# Edits to an antibody Fv against a carrier domain-containing protein

The target is a carrier domain-containing protein from Hyphomicrobiales.

Target sequence: MQQAEVQQAGASTGAAVEAGVADVVRRIAAQHDVRTEIGPNDSLVDCGMTSMAMVDLMLAIEAAFDVTIPQRELTPTNFQSIASLSALVARL

Starting Fv, numbered sequentially along each chain: VH: QVQLVQSGAEVKKPGSSVKVSCKASGGTPSNYLDSWVRQAPGQGLEWMGGIIAKRGRINYAQKFQGRVTITADESTSTAYMELSSLRSEDTAVYYCARLVMRGKDGDYIWGQGTMVTVSS VL: DIQMTQSPSTLSASVGDRVTITCRASRDSWGIFAWYQQKPGKAPKLLIYLDNKLQSGVPSRFSGSGSGTEFTLTISSLQPDDFATYYCQQFDMGLPWTFGGGTKVEIK

Predicted structure:
């Protein structure tokens, strides 16, 4: 009960959103044999994330945060890094 | 293994519609997308639209927006593409294609094609 | 919307030649390319995916390379079975798909 309330309050903050996005990115990276040591500003493409990994990532982010990402927001800029993706999630 | 089998060739009059089916064998994977691609005689490949199955995200090429409808029937493992208001320049082979996503790898599967001829 | 410019549109080569086909995207993107071979009356056959990965069953004389907006398909030593038309494809986030205009390889 307190853990669920803390997580919900933390999910609305920038640090909690970034931690959640990083967890999703790390999970998808592992599924695609990409290293999981990924910093917030690291380029996901340079880390080895492919278009197939980006599709999986988009779907996983939508599920994890219960959001629908508008088609116009599915851009290389928004999906460049954990930080940019977190900013996108925060404004949905 | 997995095959995409399309419906047979069709001859259509201008102004009518065509609905091409694409049946998948070998079960329904959980993570895939389907695309429809056409090829006019002597021409290149032209993407028409597609669907990412897991969340039902549909995207149509702007050229076909308003004339093309892509649907799926999971109970029969069959996808459909319907093109309306046909004209002679719609004469083409229509392909369904599937990308099955398996982590870092994928299976790209193409149907055999369906010839649609539009003539008066 | 990304446009793909594929060159050349036609090339003639002899068995044993090194053949190079180029695609250019109109802007930088994810850079995920695939290459297909198509023979008359047949559906396209995948050769290369994820820019440079060889599809299972495709001979090692086929290779893909490139980054950014320019990508190439190379056939290191052309064989009689390689007479076909080749298409590049780029896709970003799975959809939409964008194809190059094709390259017809004719055996001299």
């Amino acid at each position: 009960m307190q853990q669920a309330e803390v997580q919900q309050a933390g999910a609305s903050t920038g640090a909690a959103v970034e931690a959640g996005v990083a967890d999703v990115v790390r999970r998808i990276a592992a599924q695609h044999d990409v290293r999981t040591e990924i910093g917030p500003n690291d380029s996901l493409v340079d880390c080895g994330m492919t278009s197939m990994a980006m599709v999986d990532l988009m779907l996983a982010i939508e599920a994890a945060f219960d959001v629908t990402i508008p088609q116009r927001e599915l851009t290389p800029t928004n999906f460049q890094s954990i930080a940019s993706l977190s900013a996108l999630v925060a404004r949905l | 293994q997995v095959q995409l089998v399309q419906s047979g060739a069709e001859v259509k009059k201008p102004g009518s519609s065509v609905k091409v089916s694409c049946k998948a064998s070998g079960g329904t994977p959980s993570n895939y997308l389907d695309s429809w691609v056409r090829q006019a005689p002597g021409q290149g490949l032209e993407w028409m639209g597609g669907i990412i199955a897991k969340r039902g995200r549909i995207n149509y090429a702007q050229k076909f927006q308003g004339r093309v409808t892509i649907t799926a029937d999971e109970s029969t493992s069959t996808a459909y593409m319907e093109l309306s208001s046909l004209r002679s320049e719609d004469t083409a082979v229509y392909y369904c294609a599937r990308l099955v996503m398996r982590g870092k790898d994928g299976d790209y599967i193409w149907g055999q094609g369906t010839m649609v001829t539009v003539s008066s | 919307d990304i446009q793909m410019t594929q060159s050349p549109s036609t090339l003639s080569a002899s068995v044993g030649d090194r053949v190079t086909i180029t695609c250019r995207a109109s802007r930088d993107s994810w850079g995920i390319f695939a290459w297909y071979q198509q023979k008359p009356g047949k559906a396209p056959k995948l050769l290369i995916y994820l820019d440079n990965k060889l599809q299972s069953g495709v001979p090692s004389r086929f290779s893909g390379s490139g980054s950014g907006t320019e990508f190439t398909l190379t056939i290191s030593s052309l064989q009689p079975d390689d007479f076909a038309t080749y298409y590049c494809q780029q896709f970003d986030m799975g959809l939409p798909w964008t194809f190059g205009g094709g390259t017809k390889v004719e055996i001299k």

All structures and binding outcomes here are computed predictions, with no experimental measurements behind them.

## Heavy-chain R57L

The R57L variant is predicted to bind the target worse than the starting design. Heavy-chain Arg57, in CDR-H2, forms a salt bridge with target Glu62 and hydrogen bonds to target Gln71 and the Ile69 backbone. Leucine cannot be placed reliably, but its side chain has neither charge nor hydrogen-bond donors, which likely explains the loss.

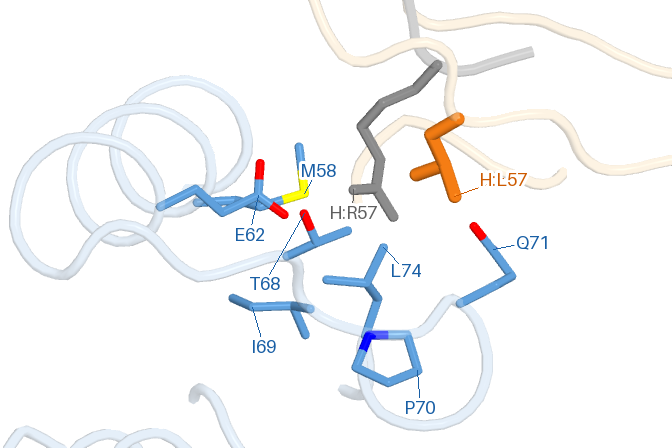
Heavy-chain R57L, with the old side chain in gray, the new one in orange and target residues, including Glu62, Ile69 and Gln71, in blue. These views use one predicted model apiece and draw its polar contacts as dashes; a bond that most other predictions lack is treated as absent in the text.

## Heavy-chain R55K/L99F/G106R

R55K/L99F/G106R is expected to leave the Fv binding less tightly. Heavy-chain Arg55, in CDR-H2, rests against target Glu62, while Leu99 and Gly106 in CDR-H3 only graze target Met52. The positions of all the replacements are uncertain, so the contacts cannot identify a cause. The starting design stays in place.

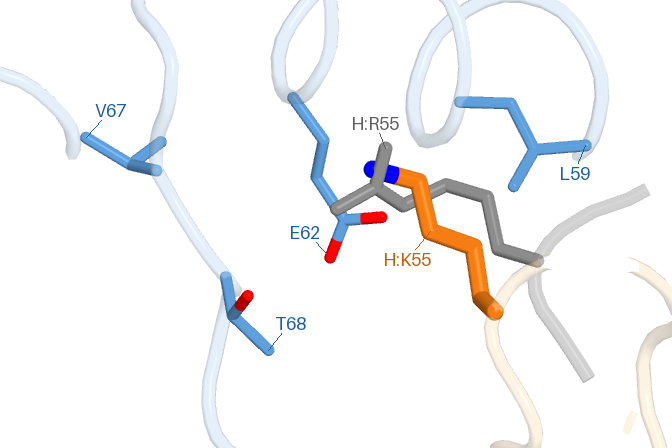
Heavy-chain R55K near target Leu59, Glu62, Val67 and Thr68.

## Heavy-chain L99I with light-chain I32D

Together, these edits strengthen the predicted interaction. Light-chain Ile32, in CDR-L1, lies against target Ser51; aspartate keeps that contact and adds a hydrogen bond, a natural pairing with serine. Heavy-chain Ile99 sits against target Met52 more fully than leucine does.

Elsewhere, light-chain Trp30 gains contact with target Thr75, and light-chain Leu50 loses target Met52. Either edit could supply the benefit, and both are carried forward.

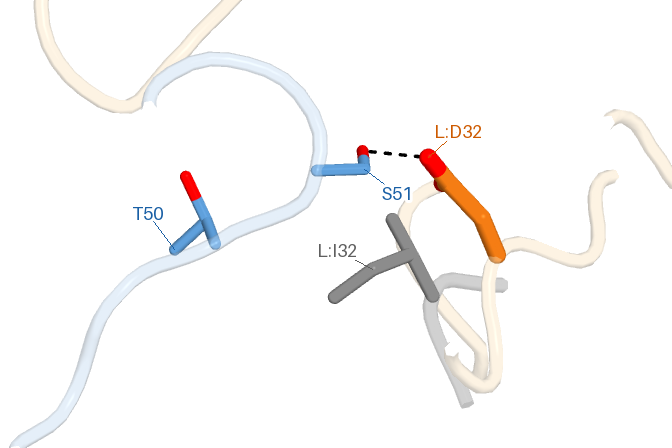
Light-chain I32D beside target Thr50 and Ser51.

## Heavy-chain I99P with light-chain P96L

This candidate is predicted to bind worse than the best design so far and is dropped. Heavy-chain Pro99 still meets target Met52, and light-chain position 96, in CDR-L3, has no stable target contact before or after.

Light-chain Phe91 and Gly94 gain contacts, but hydrogen bonds disappear between heavy-chain Arg55 and the target Val67 backbone, and between the heavy-chain Gly103 backbone and target His32. Adding one proline and removing another may reshape the loops.

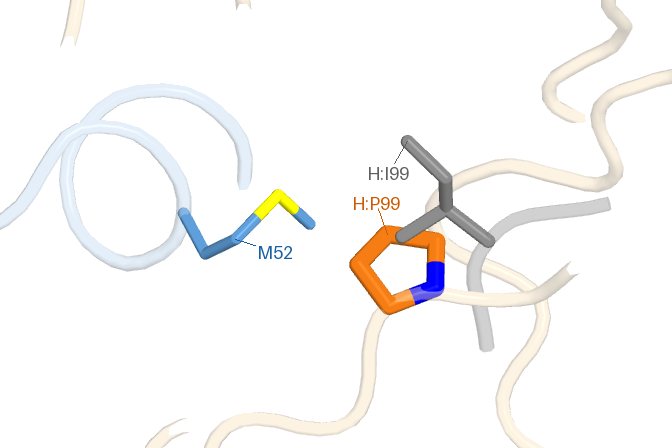
Heavy-chain I99P beside target Met52.

## Heavy-chain M101L/K104P

M101L/K104P leaves modelled binding about as tight as before and is not retained. In CDR-H3, heavy-chain Met101 contacts target Met52 and Val55, whereas leucine contacts Val55 and Asp56. Heavy-chain Pro104 gives up the lysine's salt bridge to target Asp33 and only brushes the surface. That bridge may be dispensable, unless the other edit compensates.

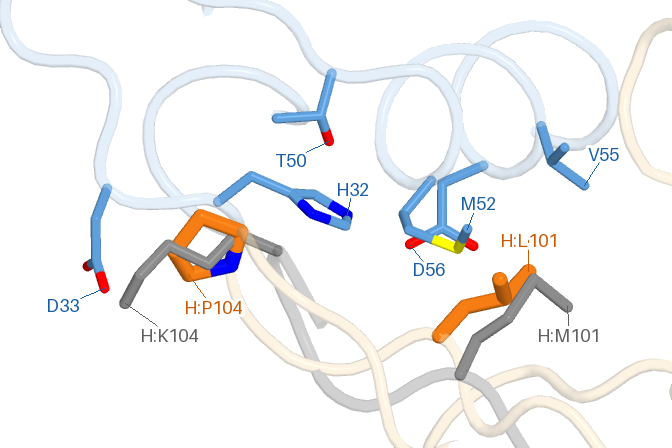
Heavy-chain M101L/K104P with target His32, Asp33, Met52, Val55 and Asp56.

## Heavy-chain G103D/D105W with light-chain L95H

This combination weakens the computed interaction and is set aside. Heavy-chain Asp103 preserves glycine's backbone hydrogen bond to target His32, and heavy-chain position 105 still makes no lasting contact. Light-chain His95, like leucine, only skims target Gln71. Light-chain Phe91 even gains contact with target Ser51, so the contacts do not explain the decline.

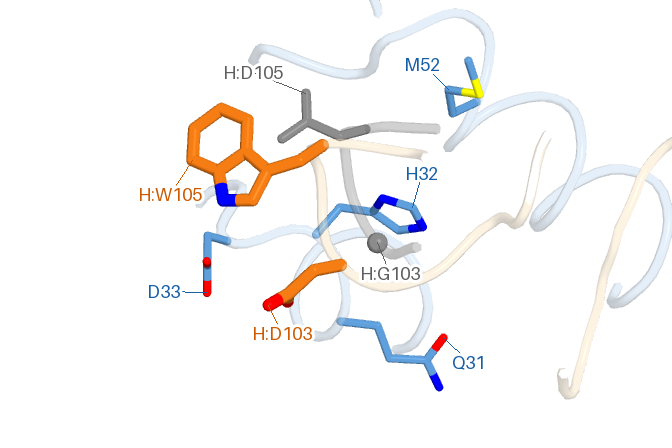
Heavy-chain G103D/D105W with target Gln31, His32, Asp33 and Met52.

## Heavy-chain G103T

The G103T variant is predicted to bind about as well as the best design so far. Heavy-chain Thr103 loses glycine's backbone hydrogen bond to target His32 and finds no stable substitute, suggesting that this bond contributes little. Glycine is retained.

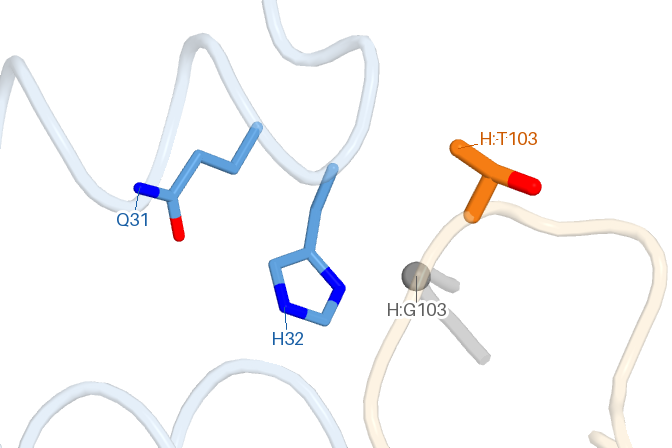
Heavy-chain G103T near target Gln31 and His32.

## Heavy-chain R102G/K104P/D107R

R102G/K104P/D107R is expected to leave the Fv binding more tightly. Heavy-chain Arg102 has no consistent target partner, whereas glycine forms a backbone hydrogen bond to target Asp56. Heavy-chain Pro104 trades the salt bridge with target Asp33 for packing against His32 and Asp33. Heavy-chain position 107 makes no stable contact in either form.

A flexible glycine near a rigid proline may help CDR-H3 fit, although no edit is isolated. All three are carried forward.

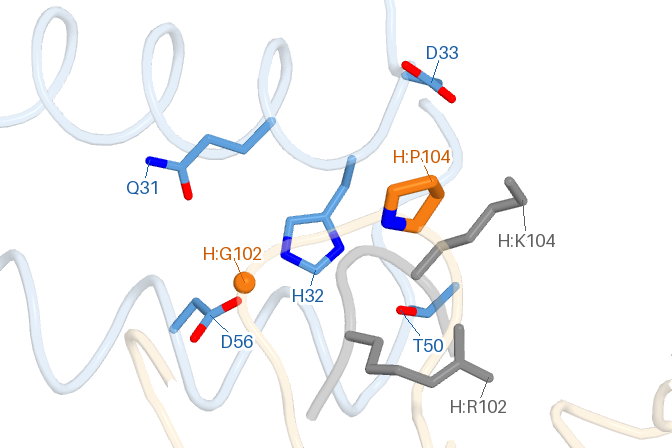
Heavy-chain R102G/K104P with target His32, Asp33 and Asp56.

## Light-chain D32Y/L50M/D92S

The predicted effect of D32Y/L50M/D92S is a weaker interaction. Light-chain Tyr32 lies against target Met52 but lacks the aspartate's hydrogen bonds to target Ser51. In CDR-L2, light-chain Met50 keeps target Thr50 and loses Met52, while light-chain Ser92 loses a marginal contact with target Ser51.

Among other shifts, heavy-chain Asn31 loses its hydrogen bond to target Asp56, and heavy-chain Arg57 gains one to target Gln71. The lost polar pairing at target Ser51 is one plausible cause, and the candidate is dropped.

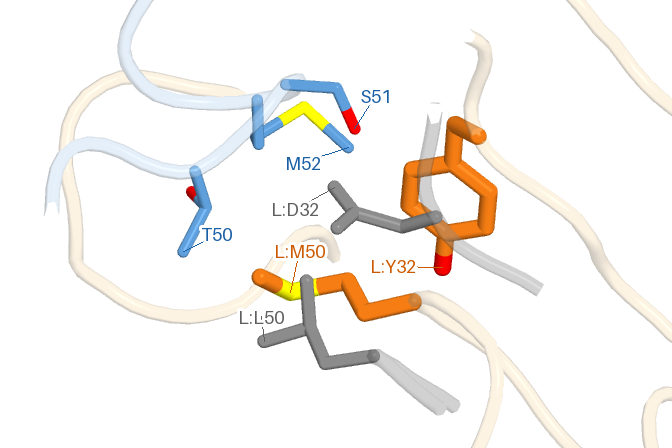
Light-chain D32Y/L50M with target Thr50, Ser51 and Met52.

## Heavy-chain N31D with light-chain L50D/F91I

This variant is predicted to bind far worse and is discarded. In CDR-H1, heavy-chain Asp31 still touches target Leu59 but loses asparagine's hydrogen bond to target Asp56, which it may repel. Light-chain Asp50 gives up leucine's packing with target Thr50 and Met52. Light-chain Ile91 exchanges phenylalanine's contact with target Met52 for a backbone hydrogen bond to Ser51.

Further losses include the contact between heavy-chain Tyr108 and target Met52. Stripping nonpolar partners from that methionine likely contributes, though the edits cannot be separated.

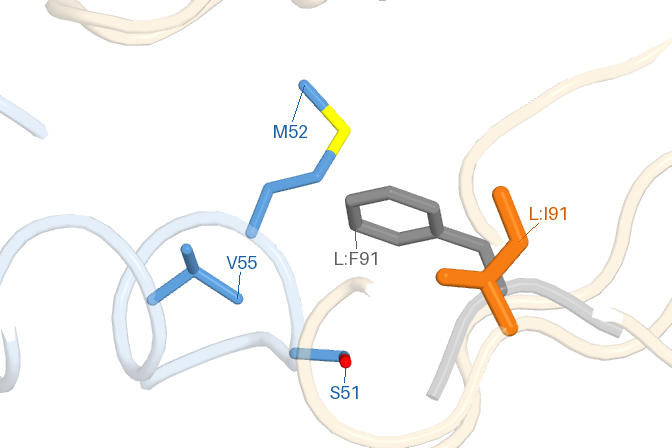
Light-chain F91I with target Ser51, Met52 and Val55.

## Light-chain G94T

G94T is expected to leave the Fv binding less tightly. Light-chain Gly94 lightly touches target Ser51 and Val55, while threonine meets target Leu74 and makes a backbone hydrogen bond to Gln71. Heavy-chain Arg57 and light-chain Phe91 also gain contacts, so the contacts do not account for the result. Glycine, which is kept, may allow a CDR-L3 conformation that is costly for a branched residue.

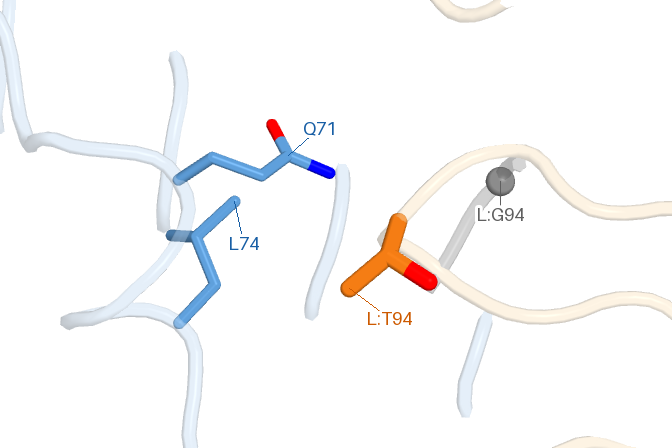
Light-chain G94T near target Gln71 and Leu74, with the old binder laid onto the new pose.

## Heavy-chain I99L with light-chain W30Q/P96I

These edits strengthen the modelled interaction. Light-chain Trp30 covers target Val45, Met54 and Pro76, whereas Gln30 makes a backbone hydrogen bond to target Ser51. The restored heavy-chain Leu99 maintains contact with target Met52, and light-chain Ile96, like proline, has no stable target partner.

Light-chain Asp32 gains packing with target Thr50 and a hydrogen bond to the Met52 backbone, and light-chain Phe91 reaches target Val55. Removing the bulky tryptophan may let CDR-L1 settle differently, but the credit belongs to the group. All three edits are carried forward.

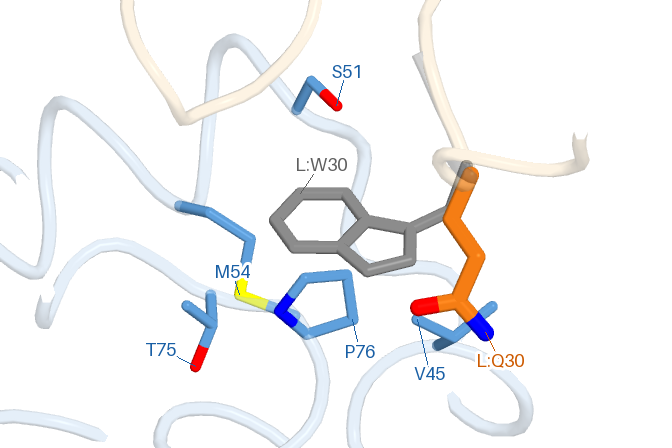
Light-chain W30Q with target Val45, Ser51, Met54 and Pro76.

## Heavy-chain N59T with light-chain F91S

This candidate is predicted to bind far worse than the best design so far and is not kept. Light-chain Phe91 presses against target Ser51 and Val55, but serine scarcely reaches Ser51. Heavy-chain Thr59 meets target Gln71 more fully than asparagine does.

Despite some gains elsewhere, heavy-chain Asn31, Arg55 and Met101 lose packing with target Leu59, Glu62 and Met52, respectively. Both candidates that remove light-chain Phe91 fare much worse, which implicates its ring without isolating it.

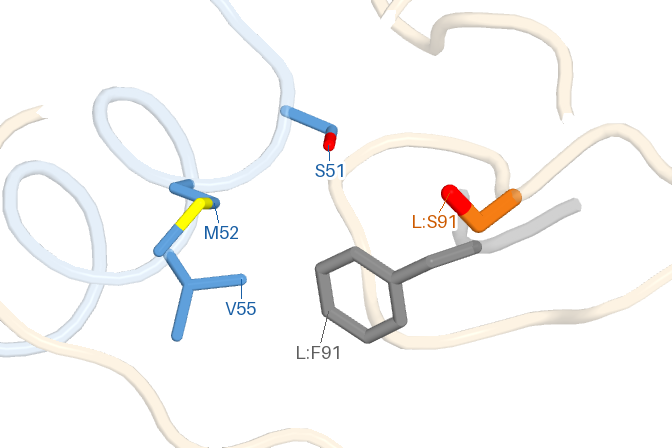
Light-chain F91S with target Ser51, Met52 and Val55.

## Heavy-chain G102K

G102K leaves the Fv with tighter predicted binding and is carried forward. Heavy-chain Gly102 now only grazes target His32 and Asp56, whereas lysine lies against target Gln31 and His32. Heavy-chain Arg57 gains target Leu74 as light-chain Leu95 loses it. Heavy-chain Gly103 loses its hydrogen bond to target His32, and heavy-chain Pro104 its contact with target Asp33.

The new packing may outweigh these losses. Length and charge alone seem insufficient, since the original arginine makes no stable contact here in the earlier loop.

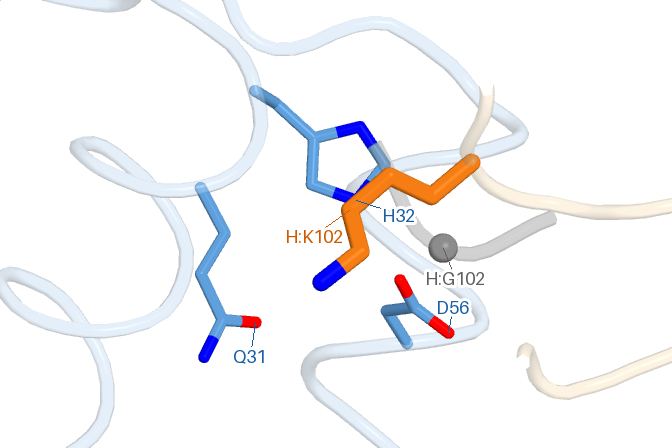
Heavy-chain G102K with target Gln31, His32 and Asp56.

## Heavy-chain N59G with light-chain L50F/L95H

This combination greatly weakens the predicted interaction and is dropped. Heavy-chain Gly59 loses asparagine's contact with target Gln71. Light-chain His95 hydrogen bonds to that glutamine but gives up leucine's packing with target Val55, while light-chain Phe50 keeps target Thr50 and Met52.

Heavy-chain Arg57 also loses target Leu74, and light-chain Gln30 loses target Val45. Reduced nonpolar packing may be responsible, but no single edit can be blamed.

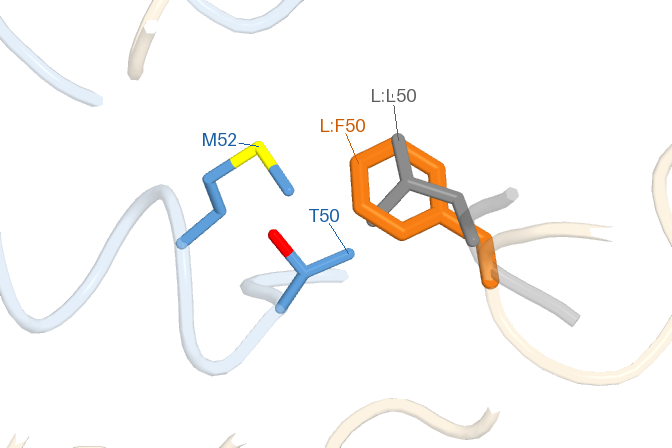
Light-chain L50F beside target Thr50 and Met52.

## Heavy-chain R102K/K104P/D107R with light-chain W30Q/I32D/P96I

The best design overall is the G102K candidate, which carries these net edits. It is predicted to bind far better than the starting design, and its interface is modelled with confidence.

Final sequence: VH: QVQLVQSGAEVKKPGSSVKVSCKASGGTPSNYLDSWVRQAPGQGLEWMGGIIAKRGRINYAQKFQGRVTITADESTSTAYMELSSLRSEDTAVYYCARLVMKGPDGRYIWGQGTMVTVSS VL: DIQMTQSPSTLSASVGDRVTITCRASRDSQGDFAWYQQKPGKAPKLLIYLDNKLQSGVPSRFSGSGSGTEFTLTISSLQPDDFATYYCQQFDMGLIWTFGGGTKVEIK

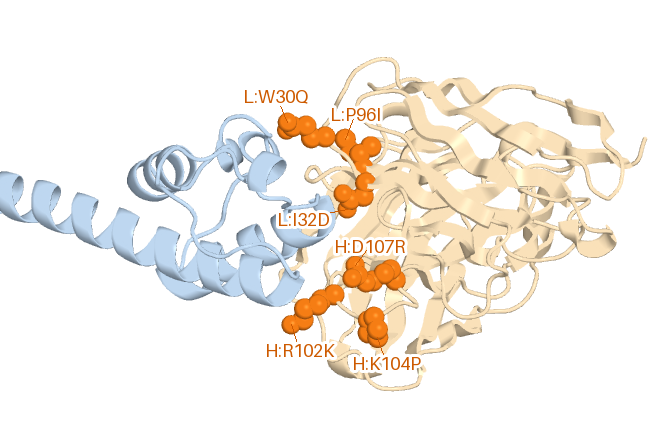
The final complex, with the target in pale blue, the binder in pale orange and side chains that differ from the start as orange spheres.

The predictions favor nonpolar cover over target Met52 and Val55, supplied by heavy-chain Leu99, Met101 and Tyr108 and light-chain Leu50, Phe91 and Leu95. Light-chain Met93 extends this cover to target Met54, Leu74 and Phe79.

Around that patch, they favor matched polar groups: heavy-chain Arg55 and Arg57 for target Glu62 and the nearby backbone, neutral heavy-chain Asn31 for target Asp56, and light-chain Asp32, alongside Gln30, for target Ser51. Near target Gln31 and His32, lysine is preferred to glycine at heavy-chain position 102.

Single edits argue against leucine at heavy-chain position 57 and threonine in place of light-chain Gly94. Grouped edits argue, less directly, against shrinking light-chain Phe91, placing histidine at light-chain position 95, or placing aspartate at heavy-chain position 31 or light-chain position 50.